Our target was an acyl dehydratase from Paracoccus, possibly a single domain of the full protein. The site was a patch of β-strands and adjoining loops, and the binder was a nanobody. All structures and binding effects described here were predicted by computer, and none was measured.

The target sequence: MSVNYTELATGKYYEELEVGNIYRHAITRTVCEADNLLFSALTYNSAWLHMDEVYSKEQGHPGRLVNSLFTLSLACGVTVADTTLGTTQGNLGFYDVKFTNPVYIGDTLRSETEIVSKRESKSRPHAGIVEFETRSFNQDDKMVLTFRRTGMMLKKNPG

The starting nanobody: QVQLVESGGGLVQAGGSLRLSCAASGFTDRVWRMEWYRQAPGKEREGLAAIKTKGHGTRYADSVKGRFTISRDNAKNTVYLQMNSLKPEDTAVYYCNVLVSLEPNVYKRYWGQGTQVTVSA

Modelled complex:
């Protein structure tokens, strides 16, 4: 039995990703203690702000500050199913990453992605380059993250 | 196609007030959110306020919360921005935009041409 990956793909092809479209991603997440702890431990980030409740409160936070790179990784991951699953050749870079408000354990995050620009790839004629801007918000509709990334997106009709 | 026209800009002294209007025309039955932005010379466009067309929901940037109020008139397809306690830092071109639903959870943003607001010291 073989898997037909093209049939299963839920991402969008280059032609479908029109500039100005905004995708409100369906996957939301309440950040739990394990998210912050395991991500920080896995990546060897021992900062007391992420790992030590006593220290974080002494610094004026209501509790441990969630690792910003977890927040970034989550935001990128929730875009996959409806934008890039099965339709990308890879991520070309992240830039303009801003953590605009802190994230704490118990916060619920939602994300949206806007298509900012797109261009043909001379080196890969079966794909195009798409610039995405992803924005994440907490339960109070305050932005906690904004970033851009560029992806190599497959064409539906390589011509 | 959606067309947006902003009005109500002008020159005002610090501490004064202005009311901006943005009239939407064209095919507007799929508009789900209307927003105000501004852009000062040499700066990035900044989101200020948003209002949904269904239900009751408004959002404000911290920089204008308590001073600016967004509202809408459904019969006229018009959104307003009431700006009070204006400061010289509020000087910018003010833009409205609308988010039009294309599919569930997929939207497209349309921008107006902008209106100048100048706040003198």
């Amino acid at each position: 039995m073989s898997v037909n990956y093209t049939e299963l793909a839920t991402g969008k092809y280059y032609e479908e990703l029109e500039v100005g479209n905004i995708y409100r991603h369906a996957i939301t997440r309440t950040v739990c203690e394990a998210d912050n702890l395991l991500f920080s431990a896995l990546t060897y980030n021992s900062a007391w702000l992420h790992m030590d409740e006593v220290y974080s409160k002494e610094q004026g936070h209501p509790g441990r500050l969630v690792n910003s790179l977890f927040t970034l990784s989550l935001a990128c991951g929730v875009t996959v199913a409806d934008t890039t699953l099965g339709t990308t050749q890879g991520n070309l870079g992240f830039y303009d990453v801003k953590f605009t408000n802190p994230v704490y354990i118990g916060d619920t995050l939602r994300s949206e992605t806007e298509i900012v620009s797109k261009r043909e790839s001379k080196s890969r004629p079966h794909a195009g380059i798409v610039e995405f801007e992803t924005r994440s918000f907490n339960q109070d509709d305050k932005m906690v993250l904004t970033f851009r990334r560029t992806g190599m997106m497959l064409k539906k009709n390589p011509g | 196609q959606v067309q947006l026209v902003e009005s109500g800009g002008g020159l005002v002294q610090a501490g004064g007030s202005l009311r901006l209007s943005c009239a939407a025309s064209g095919f507007t039955d799929r508009v789900w959110r209307m927003e105000w932005y501004r852009q000062a010379p040499g700066k990035e466009r900044e989101g200020l306020a948003a209002i949904k067309t269904k239900g009751h929901g408004t959002r404000y940037a911290d920089s204008v919360k308590g001073r600016f109020t967004i509202s809408r008139d459904n019969a006229k397809n018009t959104v307003y921005l009431q700006m009070n306690s204006l400061k010289p830092e509020d000087t910018a071109v003010y833009y409205c935009n609308v988010l039009v639903s294309l599919e569930p959870n997929v939207y497209k943003r349309y921008w107006g041409q902008g209106t100048q607001v100048t706040v003198s010291a």

Numbering runs sequentially along each chain, not by an antibody scheme. At the start, the binder's CDR3 loop lay along the target strand G20 to R24, with binder N105 and Y107 forming backbone hydrogen bonds to target R24 and I22. Nearby, the target presented a mix of charges: R110, E112, E114 and R135. Each mutant was made from the best design so far and compared with it.

## Mutant 1: V106→W

With V106→W in CDR3, the modelled interface deteriorated sharply. Valine had rested against target Y23, whereas the tryptophan mutant could not be placed reliably. The indole was probably too bulky for this spot.

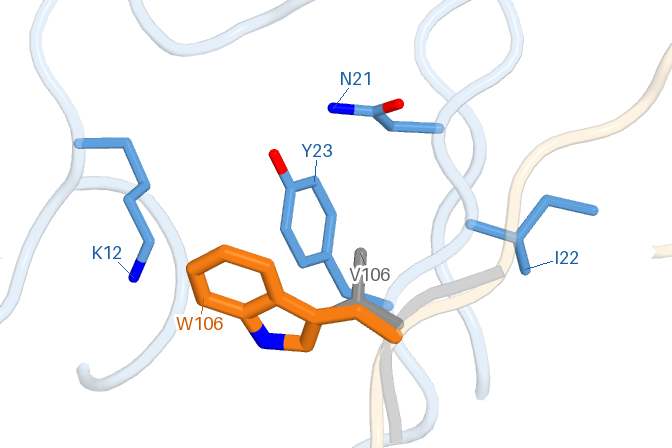
V106→W near target K12, N21, I22 and Y23, with the old side chain gray, the new one orange and target residues blue. Each close-up shows one of several predicted models, with close polar atoms joined by dashes; only those that persist from model to model count as bonds in the text.

## Mutant 2: N105→Y

Next door, N105→Y ranked worse. Asparagine had both paired with the backbone of target R24 and nestled against that residue. With tyrosine, no dependable binding mode emerged, perhaps because the ring crowded this pairing.

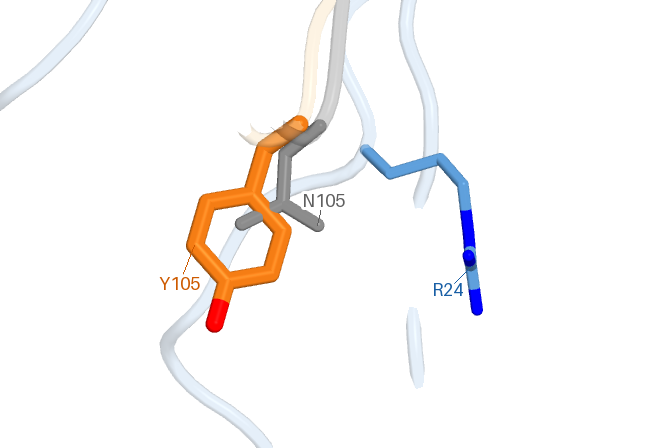
N105→Y beside target R24.

## Mutant 3: V106→I/K108→H/R109→Y

Predicted affinity decreased with V106→I/K108→H/R109→Y. In the binder, V106 had touched target Y23, K108 had formed a salt bridge with target E18, and R109 had leaned on target I22. The mutant's placement was uncertain. Losing two positive charges may have mattered, but no mutation could be singled out.

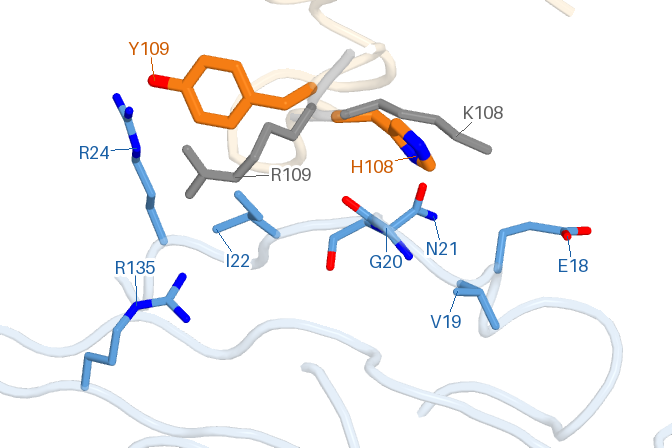
R109→Y and K108→H near target E18 to I22, R24 and R135.

## Mutant 4: L102→F/Y107→R/R109→N

The CDR3 combination L102→F/Y107→R/R109→N ranked far worse. The original residues had, respectively, grazed target N21, lain against R24 and touched I22; their replacements gave no convincing complex. Repulsion between the new arginine and target R24 was one possible cause.

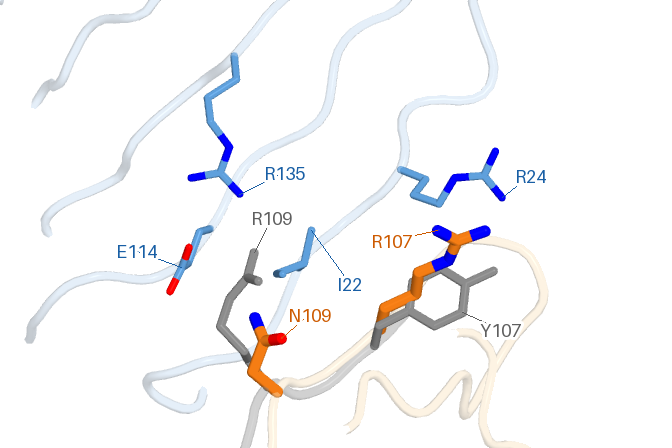
Y107→R and R109→N with target I22, R24, E114 and R135.

## Mutant 5: N105→D/Y107→W/R109→K

The modelled interface deteriorated with N105→D/Y107→W/R109→K. Each mutation was fairly conservative, but together they altered three residues holding target I22 and R24, and the docking became uncertain. The starting nanobody remained the best design so far.

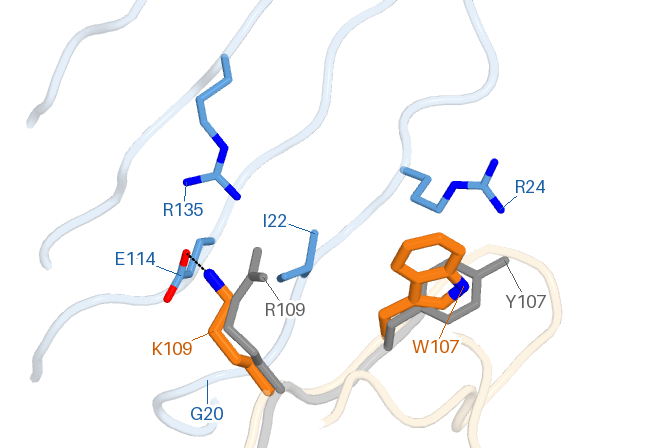
Y107→W and R109→K with target G20, I22, R24, E114 and R135.

## Mutant 6: K52→E

With K52→E in CDR2, predicted affinity increased greatly. Lysine had made no lasting contact, and glutamate only brushed target R110. Elsewhere, binder R33 gained a salt bridge to target E112 while approaching the like-charged R135, and target I22 gained contact with binder W32 but lost it with R109.

Reversing the charge plausibly eased repulsion near target R110 and let neighbouring loops settle. K52→E was carried forward.

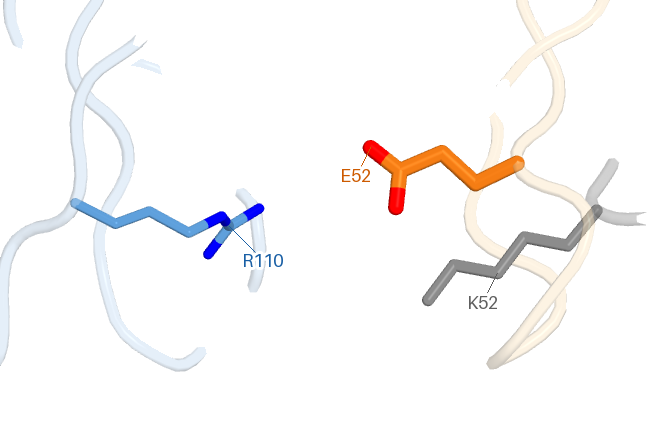
K52→E beside target R110.

## Mutant 7: R109→E

Another charge reversal, R109→E in CDR3, ranked far worse. The arginine had sat near target R135, a like charge, but it also formed a salt bridge with target E114. Glutamate left the complex poorly defined, probably by turning that attraction into repulsion.

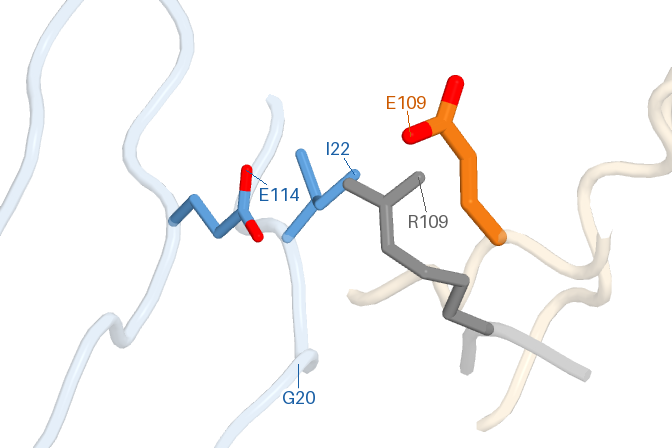
R109→E with target G20, I22 and E114.

## Mutant 8: Y107→W

On its own, Y107→W decreased predicted affinity. Tryptophan kept the backbone bond to target I22 and the contact with R24. However, binder W32 lost touch with both, and binder R33 lost its bridge to target E112. The larger ring seemed to disturb its neighbours, outweighing new contacts from binder P104 and K108.

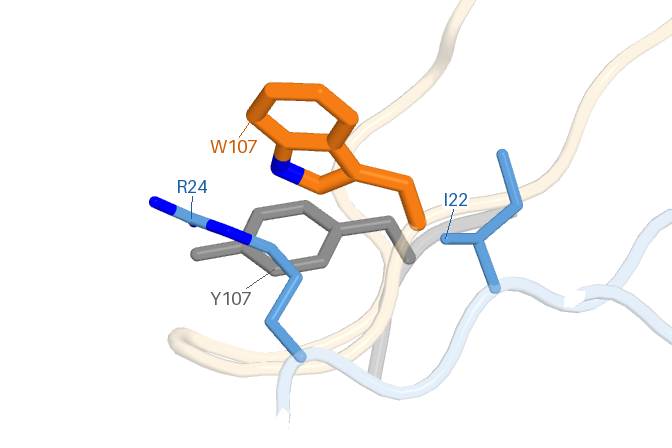
Y107→W with target I22 and R24.

## Mutant 9: E52→G/N105→G/Y107→N

E52→G/N105→G/Y107→N ranked worse. Both backbone bonds survived, and a hydrogen bond replaced the ring's packing against target R24. Despite new salt bridges elsewhere, binder W32 and R33 lost their contacts with target I22 and E112. Those had arrived with E52, so its removal may have contributed, as may the extra flexibility of glycine.

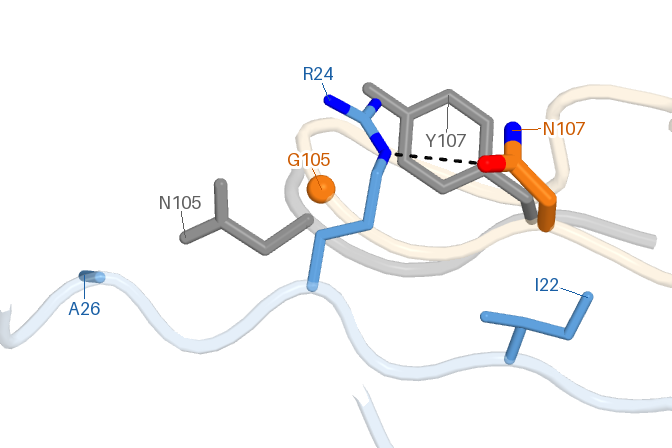
Y107→N and N105→G with target I22, R24 and A26.

## Mutant 10: Y107→Q

Predicted affinity decreased steeply with Y107→Q. Tyrosine had lain against target R24, while glutamine yielded no trustworthy arrangement. An aromatic ring offers arginine a broad, flat surface, which a flexible amide probably could not replace.

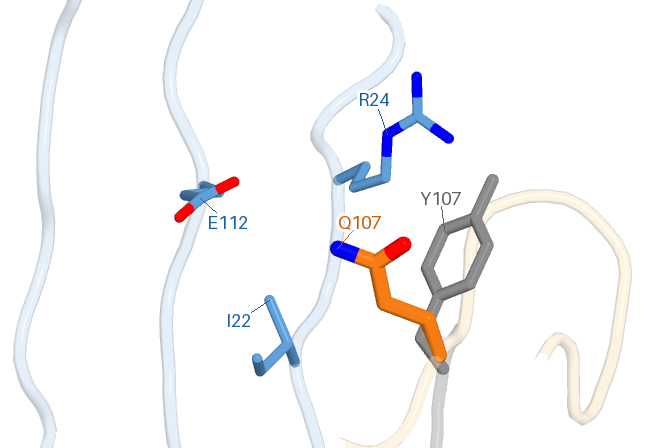
Y107→Q with target I22, R24 and E112.

## Mutant 11: D29→Q/V106→L/Y107→F

With D29→Q/V106→L/Y107→F, the modelled interface improved. Leucine reached target N21 as well as Y23, and phenylalanine kept tyrosine's contacts, suggesting that the hydroxyl was dispensable. Position 29, in CDR1, had no stable contact before or after.

Binder P104 and N105 also gained hydrogen bonds to target R24, although binder W32 left target I22. The credit could not be divided, and all three mutations were kept.

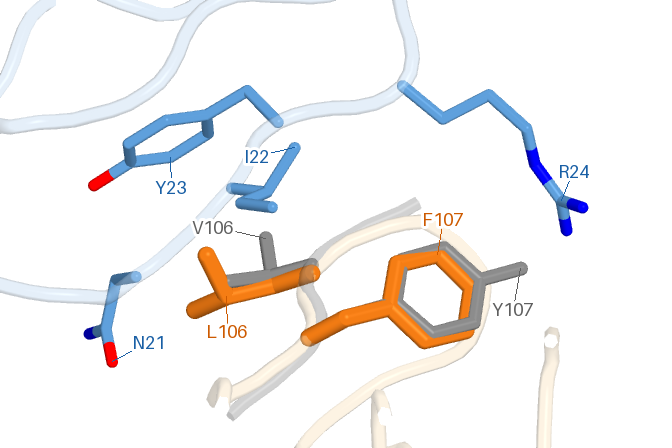
Y107→F and V106→L along target N21, I22, Y23 and R24.

## Mutant 12: L99→F

L99→F, early in CDR3, ranked worse. Both side chains touched target I22, but binder P104 and N105 lost their recently gained bonds to target R24. The ring may have shifted the loop, a cost that added packing from binder W32 and K108 apparently did not cover.

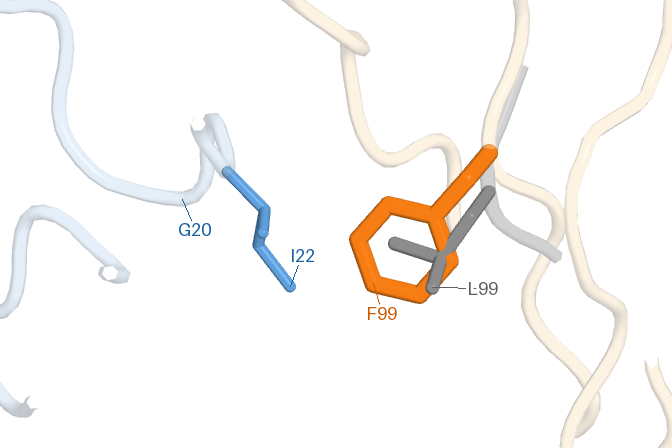
L99→F with target G20 and I22.

## Mutant 13: L99→I

At the same position, L99→I increased predicted affinity. Isoleucine still met target I22, and binder R109 now joined it there, while binder W32 lost contact with target E112. Branching closer to the backbone may have allowed a snugger fit around I22. This became the best design so far.

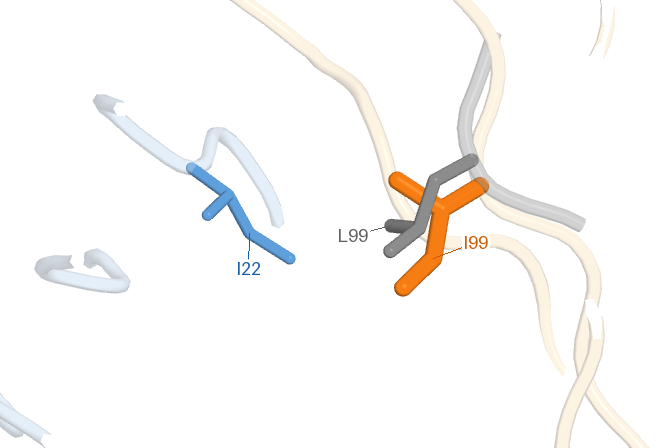
L99→I beside target I22.

## Mutant 14: P104→R

P104→R left predicted affinity essentially unchanged. Neither side chain at this CDR3 position engaged the target consistently, which probably explained why so different a residue was tolerated. Proline stayed.

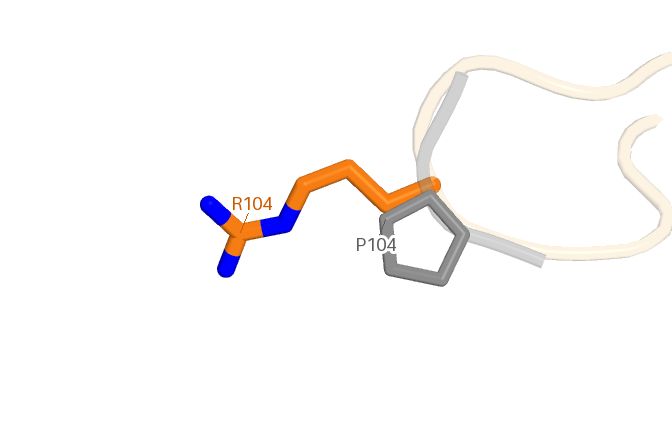
P104→R, with no target residue near enough to be drawn.

## Mutant 15: R109→W

The modelled interface deteriorated severely with R109→W. Arginine had supplied a backbone bond to target G20, packing against I22 and E114, and the salt bridge to E114. The tryptophan mutant found no reliable position, presumably because a rigid, neutral ring could not match arginine's reach and charge.

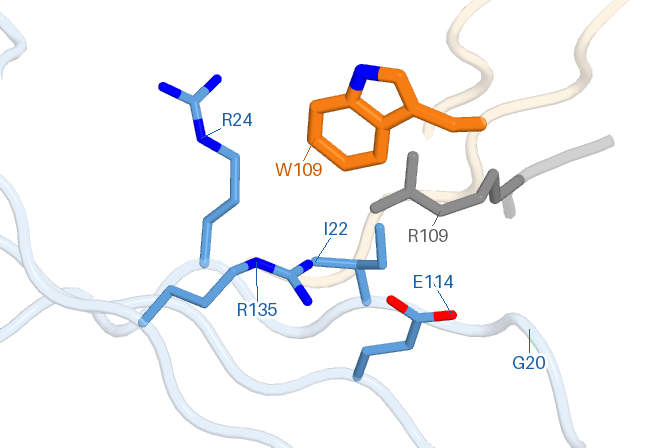
R109→W with target G20, I22, R24, E114 and R135.

## Mutant 16: L102→I

L102→I ranked about the same and was not kept. Leucine had only skimmed target N21, and isoleucine made no persistent contact, so little seemed to depend on that touch.

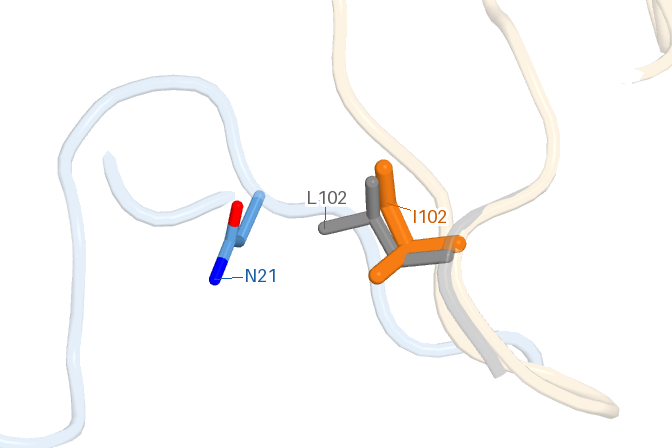
L102→I near target N21.

## Mutant 17: I99→M/N105→P/F107→L

With I99→M/N105→P/F107→L, predicted affinity decreased. Methionine still touched target I22, leucine met both I22 and R24, and the backbone pairing held. But proline lacked asparagine's side-chain hydrogen bond to target R24, and binder R109 slipped off target I22. Either loss, or the missing ring, could have contributed.

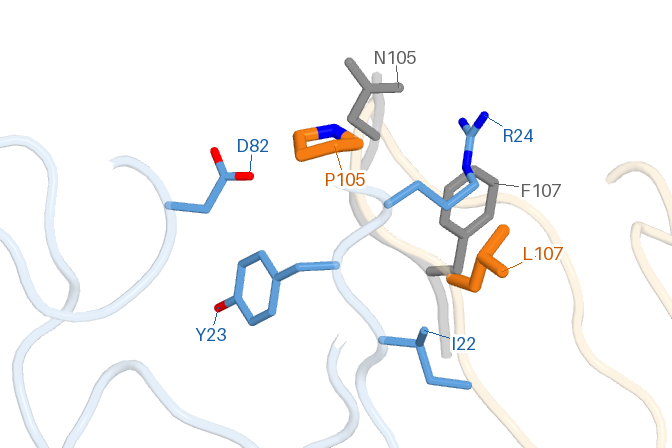
F107→L and N105→P with target I22, Y23, R24 and D82.

## Mutant 18: N105→D

N105→D made no appreciable difference to the ranking. Aspartate kept the backbone bond and packing with target R24 and exchanged a hydrogen bond for a salt bridge. The cost of stripping water from a charge may have offset that attraction. Asparagine stayed.

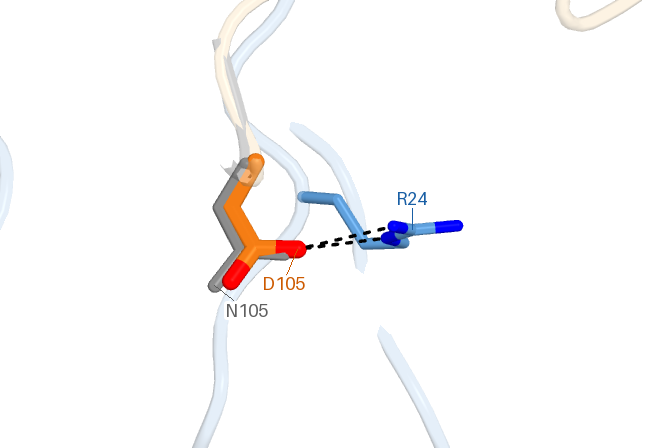
N105→D beside target R24.

## The best design overall

Mutant 13 was the best design, carrying D29→Q/K52→E/L99→I/V106→L/Y107→F. It ranked far better than the start, and its interface was predicted with confidence.

Its sequence: QVQLVESGGGLVQAGGSLRLSCAASGFTQRVWRMEWYRQAPGKEREGLAAIETKGHGTRYADSVKGRFTISRDNAKNTVYLQMNSLKPEDTAVYYCNVIVSLEPNLFKRYWGQGTQVTVSA

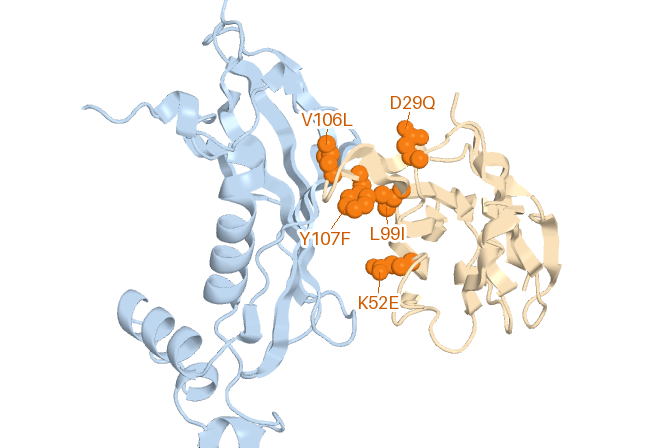
The whole final complex, with the target pale blue, the binder pale orange and side chains that differ from the start as orange spheres.

## What this target wants

So what did the predictions favor? Above all, they favored a CDR3 paired along the target strand, with binder positions 105, 107 and 109 bonded to the backbones of target R24, I22 and G20. The preferred side chains were asparagine or aspartate at 105, a single aromatic ring at 107 against target R24, and arginine at 109 to reach target E114.

Around that core, they favored medium-sized aliphatic residues: isoleucine at binder 99 against target I22 and, though tested only in combination, leucine at 106 over target N21 and Y23. Glutamate was much preferred to lysine at binder 52, near target R110, and came with a salt bridge from binder R33 to target E112.

Binder positions 102 and 104 tolerated the single mutations tried. The predictions argued against aromatic bulk at 99, 105 and 106, against tryptophan or a non-aromatic residue at 107, and against giving up the arginine at 109.